# A nanobody against a DUF3418 domain-containing protein

The target was a DUF3418 domain-containing protein from Pasteurellaceae, possibly a single domain of it.

Target sequence: MQCYLISINKRFDKLLQDVNRDRAVMLRVEQVSQAYQQLLAKLPKSKPHSEGVKEIPYIIEELRVSLFAQQLGTKYPISDKWILNVIRELG

Starting nanobody, numbered sequentially along the chain: QVQLVESGGGLVQAGGSLRLSCAASGRTISNDLMGWFRQAPGKERDIVAAIFRSGVIKYYADSVKGRFTISRDNAKNTVYLQMNSLKPEDTAVYYCNARRVGYRRNDDPTSWGQGTQVTVSS

Computed backbone of the complex, before any changes:
């Protein structure tokens, strides 16, 4: 009986850690997405967006992949800090 | 399925230049995140440079900033690495990598070339 209870508690703790990690990943991605929206709000509406500005949403998707499923494939150095710097330089 | 073939490696004196090419076939790479990696004997394969689909946003490892330039020509389905001011520490096998953009669970979206040797003599 005690071994089953310990095993169940370990599985519950793991599930809770996974939920908290997923929430943290979502918040980091949301922070970068918000910075991108702020960049868009600053740009003149009468001008077409540059290729760099148009590419940011695709880079944000790669960030989500990097943070959420970080053990898949070759690691490119895509981080929220790096993307924030890219966004700042475009604005 | 993409096939990547690197070329342009060779022996060069320190301070010299080489231009690497990565020709892709089997599918277009115009929407891929492309990268150059290198592996010296006894070391892990490390990123050198990356270039996003538009060709505007690029990444460089600190060790090569200001000396190397990554570029792409989507019409030729090819990515380049211009290497200037080469140092003996740049000696390695250089690999091209193509990464499809977008997450697919349980799928590795990357493909590697065979590599091209770069040797920089002092």
């Amino acid at each position: 009986m005690q071994c089953y209870l310990i095993s169940i508690n370990k599985r519950f703790d793991k599930l809770l850690q996974d939920v908290n990690r997923d929430r943290a990943v979502m918040l980091r991605v949301e922070q970068v997405s918000q910075a991108y929206q702020q960049l868009l709000a600053k740009l003149p509406k009468s001008k077409p967006h540059s290729e760099g500005v148009k590419e940011i949403p695709y880079i944000i998707e790669e960030l989500r992949v990097s943070l959420f499923a970080q053990q898949l494939g070759t690691k490119y150095p895509i981080s929220d800090k790096w993307i924030l710097n890219v966004i700042r330089e475009l604005g | 399925q993409v096939q990547l073939v690197e070329s342009g490696g060779g022996l060069v004196q320190a301070g010299g230049s080489l231009r690497l090419s990565c020709a892709a076939s089997g599918r277009t790479i115009s929407n891929d995140l492309m990268g150059w990696f290198r592996q010296a004997p006894g070391k892990e394969r490390d990123i050198v440079a990356a270039i996003f689909r538009s060709g505007v946003i690029k990444y460089y490892a600190d060790s090569v900033k200001g000396r190397f330039t990554i570029s792409r020509d989507n019409a030729k389905n090819t990515v380049y690495l211009q290497m200037n001011s080469l140092k003996p520490e740049d000696t390695a096998v250089y690999y091209c990598n193509a990464r499809r953009v977008g997450y697919r669970r349980n799928d590795d979206p990357t493909s590697w070339g065979q590599g091209t040797q770069v040797t920089v003599s002092s």

All structures and binding outcomes here were computed, not measured.

## The CDR2 and CDR3 contacts

The first nanobody mutant combined p.Ala50Val, p.Tyr59Leu, p.Arg100Ser and p.Tyr103Arg. Ala50 had rested on target Tyr76 and Tyr59 on target Pro77 and Trp82, while Arg100 grazed target Glu62 and Tyr103 lay against target Val65, Ala69 and Leu72. The mutant was computed to be unfavorable. Leu59 added target Ile78, but Arg103 and Ser100 found no lasting partners. Val50 still met target Tyr76, yet binder Gly35 and Asn97 lost their backbone hydrogen bonds to it, perhaps through crowding.

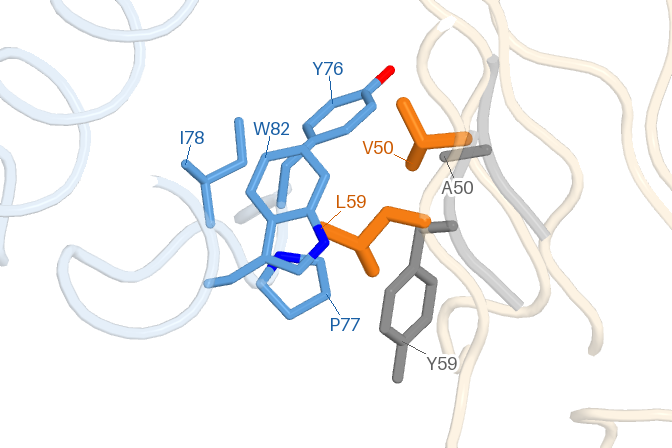
Replacements p.Tyr59Leu and p.Ala50Val beside target Tyr76, Pro77, Ile78 and Trp82, with old side chains gray, new ones orange and target residues blue. These views use one predicted model apiece and draw its polar contacts as dashes; the description keeps to bonds found in a majority of the models.

Next came p.Arg99Lys, p.Gly102Leu, p.Arg104Phe and p.Thr110Gln. Arg99 had formed a salt bridge with target Glu62 and touched target Tyr76, and Gly102 had made a backbone hydrogen bond to the same glutamate. Arg104 was unengaged, and Thr110 brushed target Thr74. Computed to be favorable, this mutant became the running best. Lys99 and Leu102 preserved those interactions, Leu102 added target Glu61, Phe104 grazed target Val65, and Gln110 hydrogen-bonded to the backbone of target Thr74. Adding contacts while keeping the charge pair probably helped.

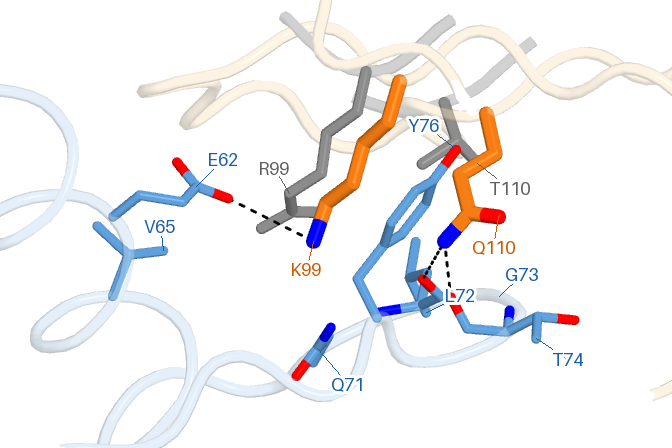
Replacements p.Arg99Lys and p.Thr110Gln near target Glu62, Thr74 and Tyr76.

On that background, p.Leu33Arg, p.Ala50Lys, p.Ile57Trp and p.Asn106Gln were tested. Leu33 and Ala50 had flanked target Tyr76, Ile57 had nestled among target Gly52, Ile56, Ile59, Trp82 and Val86, and Asn106 was free. The set was computed to be strongly unfavorable, with no reliable binding arrangement. Two charges beside the tyrosine, or an indole in the isoleucine's space, could have been responsible.

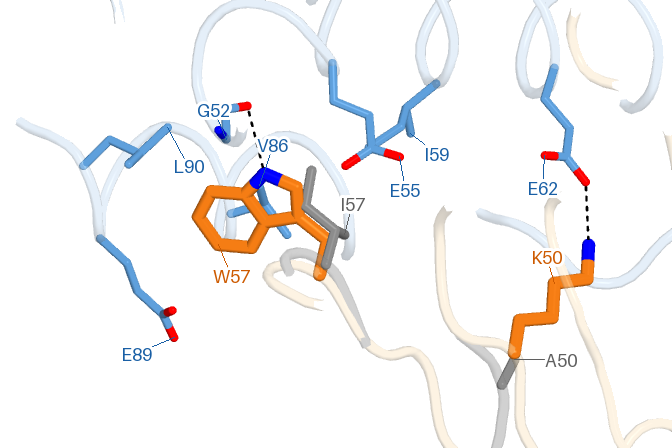
Replacements p.Ile57Trp and p.Ala50Lys, with target Gly52, Ile59 and Val86 among the residues shown.

Another mutant carried p.Phe52His, p.Lys58Met and p.Lys99Asp. Phe52 had covered target Glu55, Ile59, Ile78 and Trp82, Lys58 had skimmed target Trp82, and Lys99 had paired with target Glu62. The result was computed to be very unfavorable, and the nanobody could not be placed with confidence. Aspartate would be expected to repel the glutamate, and histidine offered a largely hydrophobic patch less nonpolar surface.

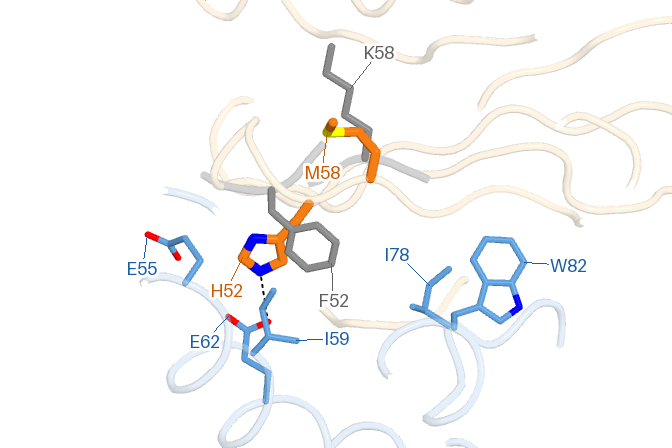
Replacements p.Phe52His and p.Lys58Met near target Glu55, Ile59, Ile78 and Trp82.

The replacements p.Met34Val, p.Gly35Phe, p.Ser54Arg and p.Val56Thr followed. Met34 had grazed target Tyr76, to which Gly35 made a backbone hydrogen bond. Ser54 had hydrogen-bonded to target Glu55, and Val56 had touched target Gly52. This combination was computed to be strongly unfavorable and gave no dependable complex. A phenyl ring at position 35 may have filled the tyrosine's space, and arginine may have been too long to reproduce the serine's bonds.

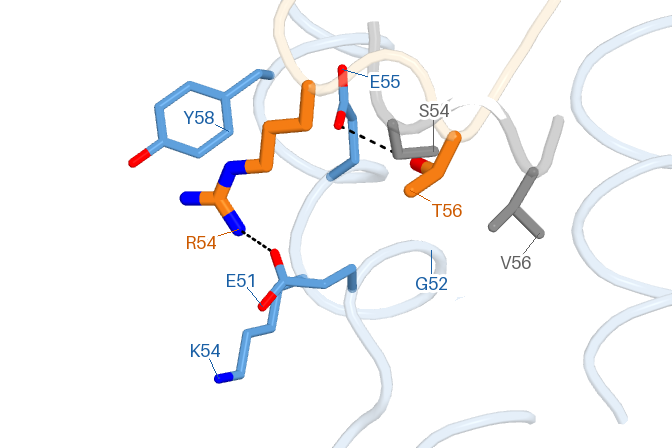
Replacements p.Ser54Arg and p.Val56Thr beside target Glu51, Gly52 and Glu55.

The pair p.Tyr59Ile and p.Asn97Arg altered the tyrosine lying on target Pro77 and Trp82 and the asparagine hydrogen-bonded to target Tyr76. It was computed to be highly unfavorable, leaving the docking uncertain. A long, charged arginine plausibly could not fit where the small amide had held the tyrosine, though Ile59 may also have contributed.

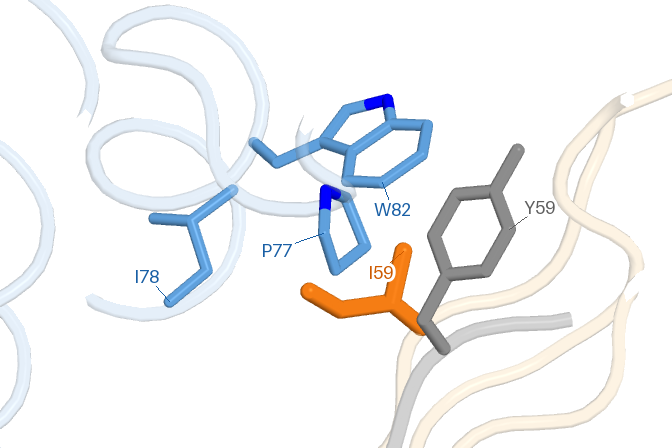
Replacement p.Tyr59Ile beside target Pro77, Ile78 and Trp82.

Within CDR2, p.Arg53Pro and p.Val56Ile were combined. Arg53 had made a backbone hydrogen bond to target Glu55, and Val56 had met only target Gly52. The pair was computed to be favorable and was carried forward as the running best. Pro53, lacking an amide hydrogen, gave up the bond, but binder Ile56 now reached target Glu51 too, and binder Phe104 gained target Cys3. A stiffer loop and wider contact may have outweighed the loss.

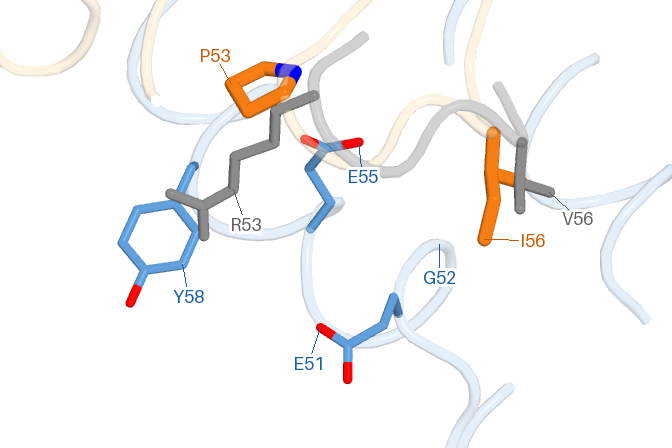
Replacements p.Val56Ile and p.Arg53Pro near target Glu51, Gly52 and Glu55.

## Around target Tyr76 and Glu62

The next mutant joined p.Ala50Lys with p.Leu102Tyr. Ala50 had adjoined target Tyr76, while Leu102 had touched target Tyr4, Tyr58 and Glu61 and kept its backbone bond to target Glu62. The change was computed to be strongly unfavorable. The nanobody shifted, neither new residue held a contact, and binder Leu33 and Gly35 lost target Tyr76. As with valine earlier, a larger residue at position 50 may have crowded that ring.

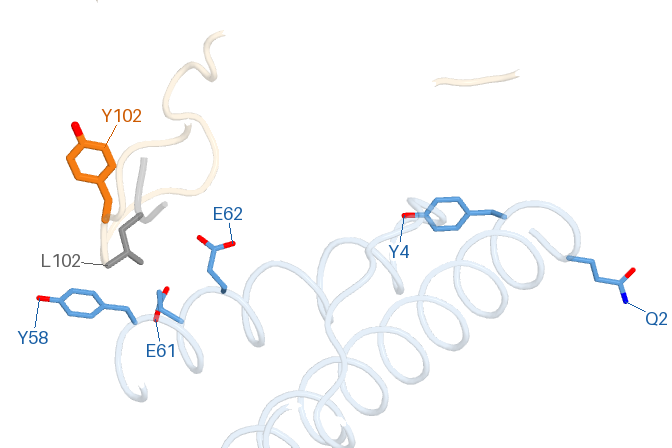
Replacement p.Leu102Tyr near target Tyr4, Tyr58, Glu61 and Glu62.

With p.Gly35Asp, p.Ile57Val and p.Leu102Gly, the affected contacts were Gly35's bond to target Tyr76, Ile57's cluster around target Trp82, and Leu102's hold near target Glu61. The trio was computed to be very unfavorable, and no trustworthy arrangement emerged. The starting design had docked with Gly102, so suspicion fell more on a buried charge at position 35 or the shortened side chain at 57.

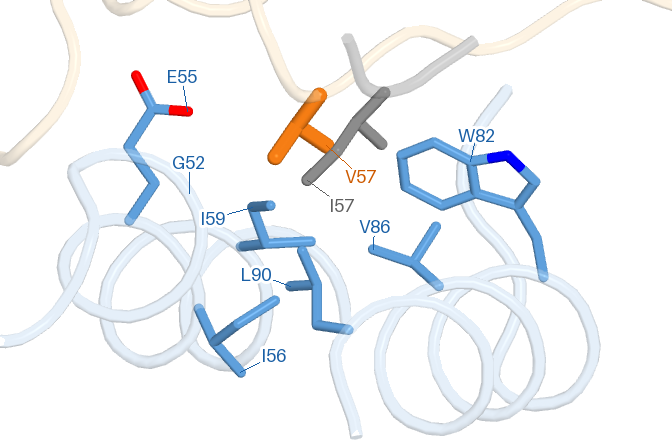
Replacement p.Ile57Val among target Ile56, Ile59, Trp82 and Val86.

A further mutant held p.Tyr59Arg, p.Leu102Glu, p.Tyr103Trp and p.Phe104Tyr. Tyr59 had lain on target Pro77 and Trp82, Leu102 beside target Glu61 and Glu62, and Phe104 against target Cys3; Tyr103 had no regular partner by then. The outcome was computed to be strongly unfavorable, without a credible complex. Glu102 would have faced like charges, and Arg59 would have brought charge to a nonpolar patch.

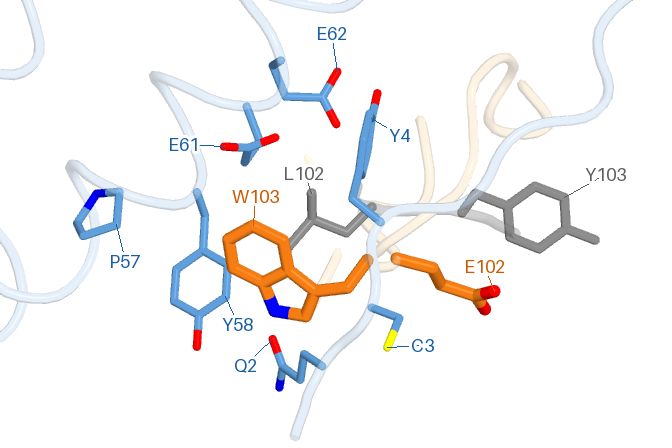
Replacements p.Tyr103Trp and p.Leu102Glu, overlaid on the earlier design's pose, near target Tyr4, Tyr58, Glu61 and Glu62.

## The target Trp82 patch and its surroundings

Then p.Phe52Trp, p.Tyr59Met and p.Arg105Phe were introduced. Phe52 had contacted target Glu55, Ile59, Ile78 and Trp82, Tyr59 had contacted target Pro77 and Trp82, and Arg105 had been idle. This mutant was computed to be favorable and took over as the running best. Trp52 extended to target Glu62, Met59 added target Ile78, and Phe105 met target Tyr4, although binder Phe104 left target Cys3. Fuller hydrophobic coverage was the likely reason, but no replacement could be credited alone.

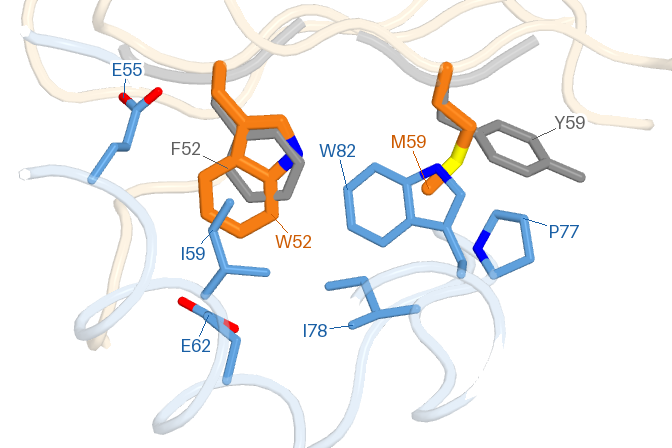
Replacements p.Phe52Trp and p.Tyr59Met against target Ile59, Glu62, Pro77, Ile78 and Trp82.

The neighboring replacements p.Ile56Pro and p.Ile57Ser removed one isoleucine from target Glu51 and Gly52 and another from the cluster around target Trp82 and Val86. They were computed to be highly unfavorable, with no convincing placement. Serine probably left the hydrophobic site underfilled, and proline may have distorted the loop.

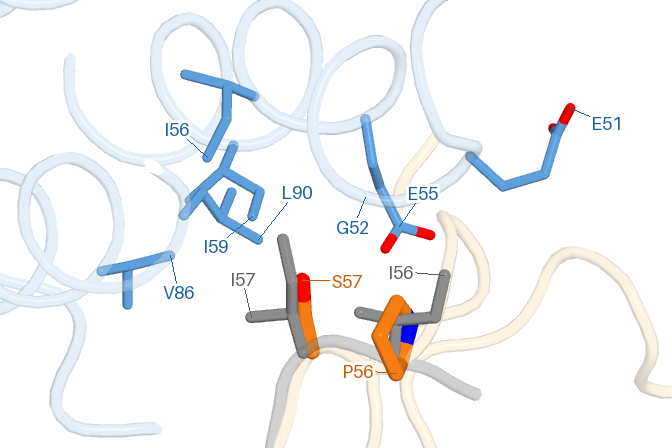
Replacements p.Ile57Ser and p.Ile56Pro, laid onto the earlier design's pose, near target Glu51, Gly52, Ile59 and Val86.

In CDR3, p.Ala98Phe, p.Val101Thr and p.Phe104Ser came together. Ala98 had lightly touched target Tyr76, Val101 had brushed target Tyr58 and Glu62, and Phe104 now lay on target Glu62 and Val65. The mutant was computed to be strongly unfavorable. The nanobody moved, and binder Leu33, Gly35 and Phe37 all lost target Tyr76. Of the new residues, only Ser104 even grazed the target, at that tyrosine. Bulk at 98 or the missing ring at 104 may have unseated the loop.

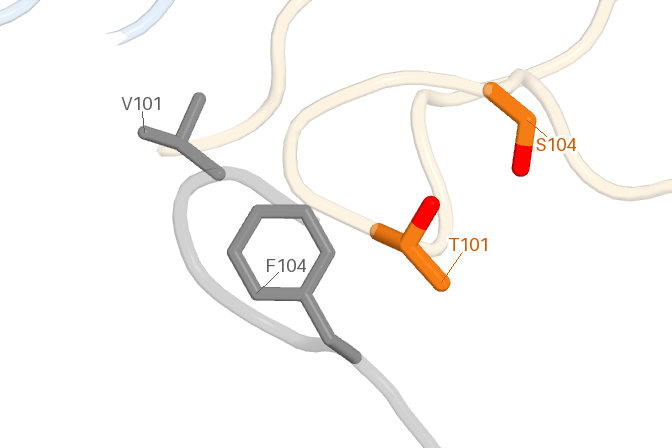
Replacements p.Phe104Ser and p.Val101Thr, with the old binder laid onto the new pose and no target residue close enough to draw.

Both p.Leu33Phe and p.Ala98Gln enlarged residues bordering target Tyr76, which Leu33 had touched firmly and Ala98 only faintly. Together they were computed to be very unfavorable, and the binding geometry was unresolved. The space around the tyrosine appeared to have little room to spare.

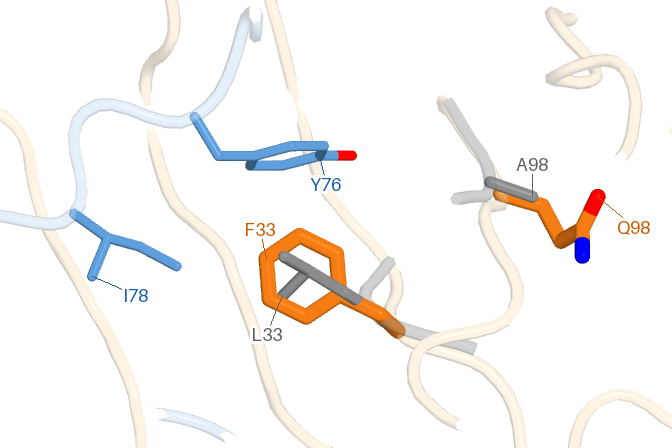
Replacements p.Leu33Phe and p.Ala98Gln near target Tyr76 and Ile78.

## The rim and the center of the interface

Of the residues changed by p.Asn31Thr, p.Asn106Thr and p.Pro109Ala, only Asn106 had reached the target, marginally, at Leu72. The mutant was computed to be about neutral, and the running best was retained. None of the new side chains engaged the target, which probably explained the indifference, although binder Phe105 picked up target Leu72.

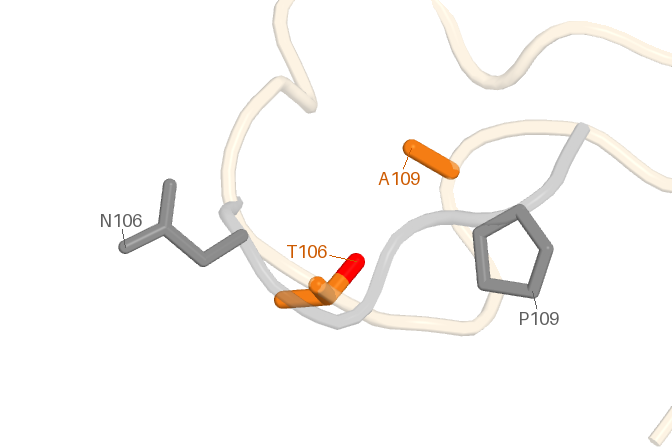
Replacements p.Asn106Thr and p.Pro109Ala, with the old binder superposed on the new pose and no target residue within drawing distance.

Another set comprised p.Leu33Trp, p.Met34Phe, p.Pro53Glu and p.Ile57Met. Leu33 and, weakly, Met34 had touched target Tyr76, Pro53 had skimmed target Glu55, and Ile57 had filled the site beside target Trp82. It was computed to be strongly unfavorable, yielding no reliable model of the complex. Crowding near the tyrosine, repulsion between glutamates and a poorer fit at 57 were all possible causes.

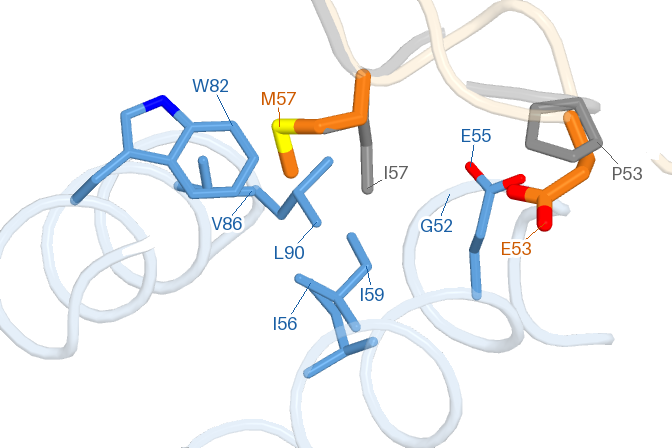
Replacements p.Ile57Met and p.Pro53Glu, overlaid on the earlier design's pose, near target Glu55, Ile59, Trp82 and Val86.

The reversion p.Met59Tyr was paired with p.Phe104Ile. Met59 had spanned target Pro77, Ile78 and Trp82, and Phe104 had covered target Glu62 and Val65. The pair was computed to be strongly unfavorable. Tyr59 missed target Ile78, and Ile104 made no lasting contact. These losses suggested poorer coverage but did not fully explain so large a drop, since earlier running bests had carried Tyr59.

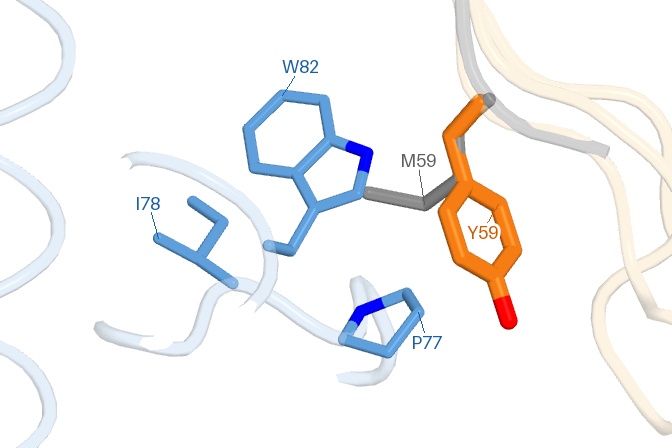
Replacement p.Met59Tyr beside target Pro77, Ile78 and Trp82.

CDR3 then received p.Asn97Ala, p.Lys99Gly, p.Val101Tyr and p.Phe105Leu. Asn97 had hydrogen-bonded to target Tyr76, Lys99 had paired with target Glu62, Val101 had grazed target Tyr58 and Glu62, and Phe105 had met target Tyr4. This was computed to be unfavorable. The nanobody repositioned and lost its Leu33, Gly35 and Phe37 contacts with target Tyr76. Among the new residues only Tyr101 engaged, at target Glu62. Fresh contacts from binder Leu102 and Tyr103 apparently compensated only partly for the missing polar anchors.

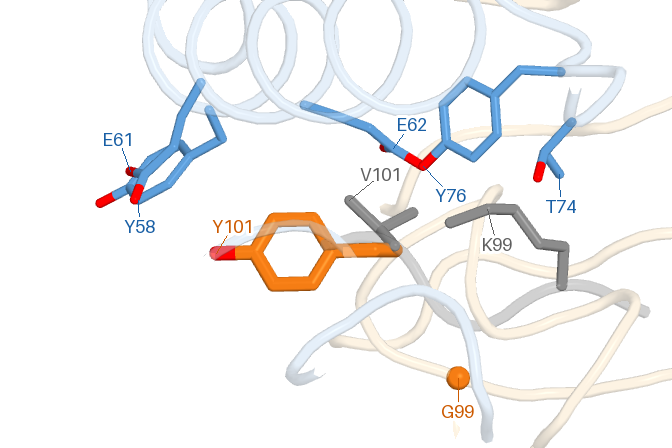
Replacements p.Val101Tyr and p.Lys99Gly near target Tyr58, Glu62, Thr74 and Tyr76.

The combination p.Ile57Met, p.Met59Ser and p.Phe105Tyr changed two residues touching target Trp82 and one touching target Tyr4. It was computed to be highly unfavorable. Met57 gained target Glu55 but lost target Ile56 and Trp82, Ser59 kept only target Trp82, and Tyr105 disengaged. Binder Trp52 also lost target Trp82, suggesting that the hydrophobic cluster had loosened as a unit.

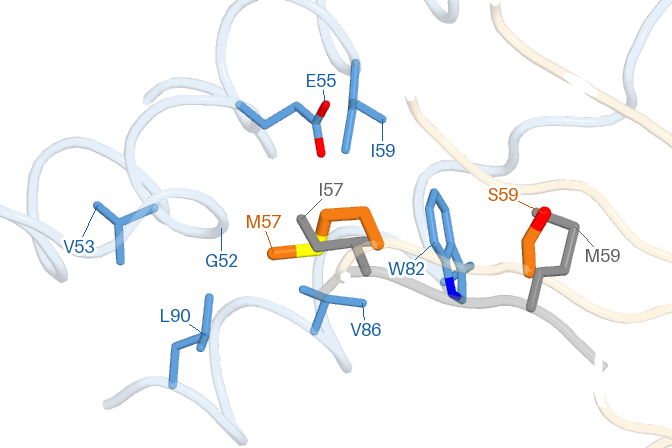
Replacements p.Ile57Met and p.Met59Ser near target Glu55, Ile59, Trp82 and Val86.

## The interface as a whole

The overall best was the mutant that introduced Trp52, Met59 and Phe105, and it also carried Pro53, Ile56, Lys99, Leu102, Phe104 and Gln110. It was computed to be far more favorable than the start, with a moderately confident interface.

Final nanobody: QVQLVESGGGLVQAGGSLRLSCAASGRTISNDLMGWFRQAPGKERDIVAAIWPSGIIKMYADSVKGRFTISRDNAKNTVYLQMNSLKPEDTAVYYCNAKRVLYFFNDDPQSWGQGTQVTVSS

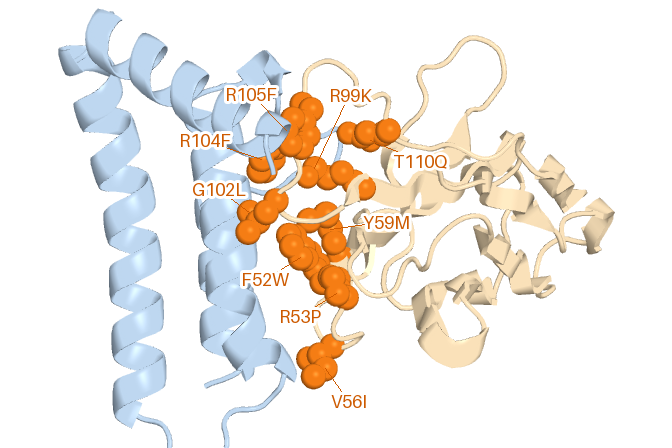
The final complex, with the target pale blue, the binder pale orange and side chains differing from the start as orange spheres.

Because replacements were always tested in groups, preferences at single positions remained inferences. The predictions favored a close enclosure of target Tyr76, with binder Leu33, Phe37, Ile47 and a small Ala50 around the ring, and Gly35 and Asn97 supplying hydrogen bonds. For the patch formed by target Ile59, Pro77, Ile78, Trp82 and Val86, they favored a large aromatic at binder position 52, isoleucine at 57 and a flexible methionine at 59.

At the acidic target surface, they favored binder Ser54 bonding to target Glu55 and a positive side chain at 99 pairing with target Glu62. Nonpolar binder residues completed the rim: Ile56 at target Glu51 and Gly52, Leu102 at target Tyr58 and Glu61, and phenylalanines at 104 and 105 against target Val65 and Tyr4. The predictions disfavored mutants that added bulk or charge around target Tyr76, placed acids opposite the target's glutamates, replaced binder Ile57, or made the hydrophobic contacts smaller and more polar.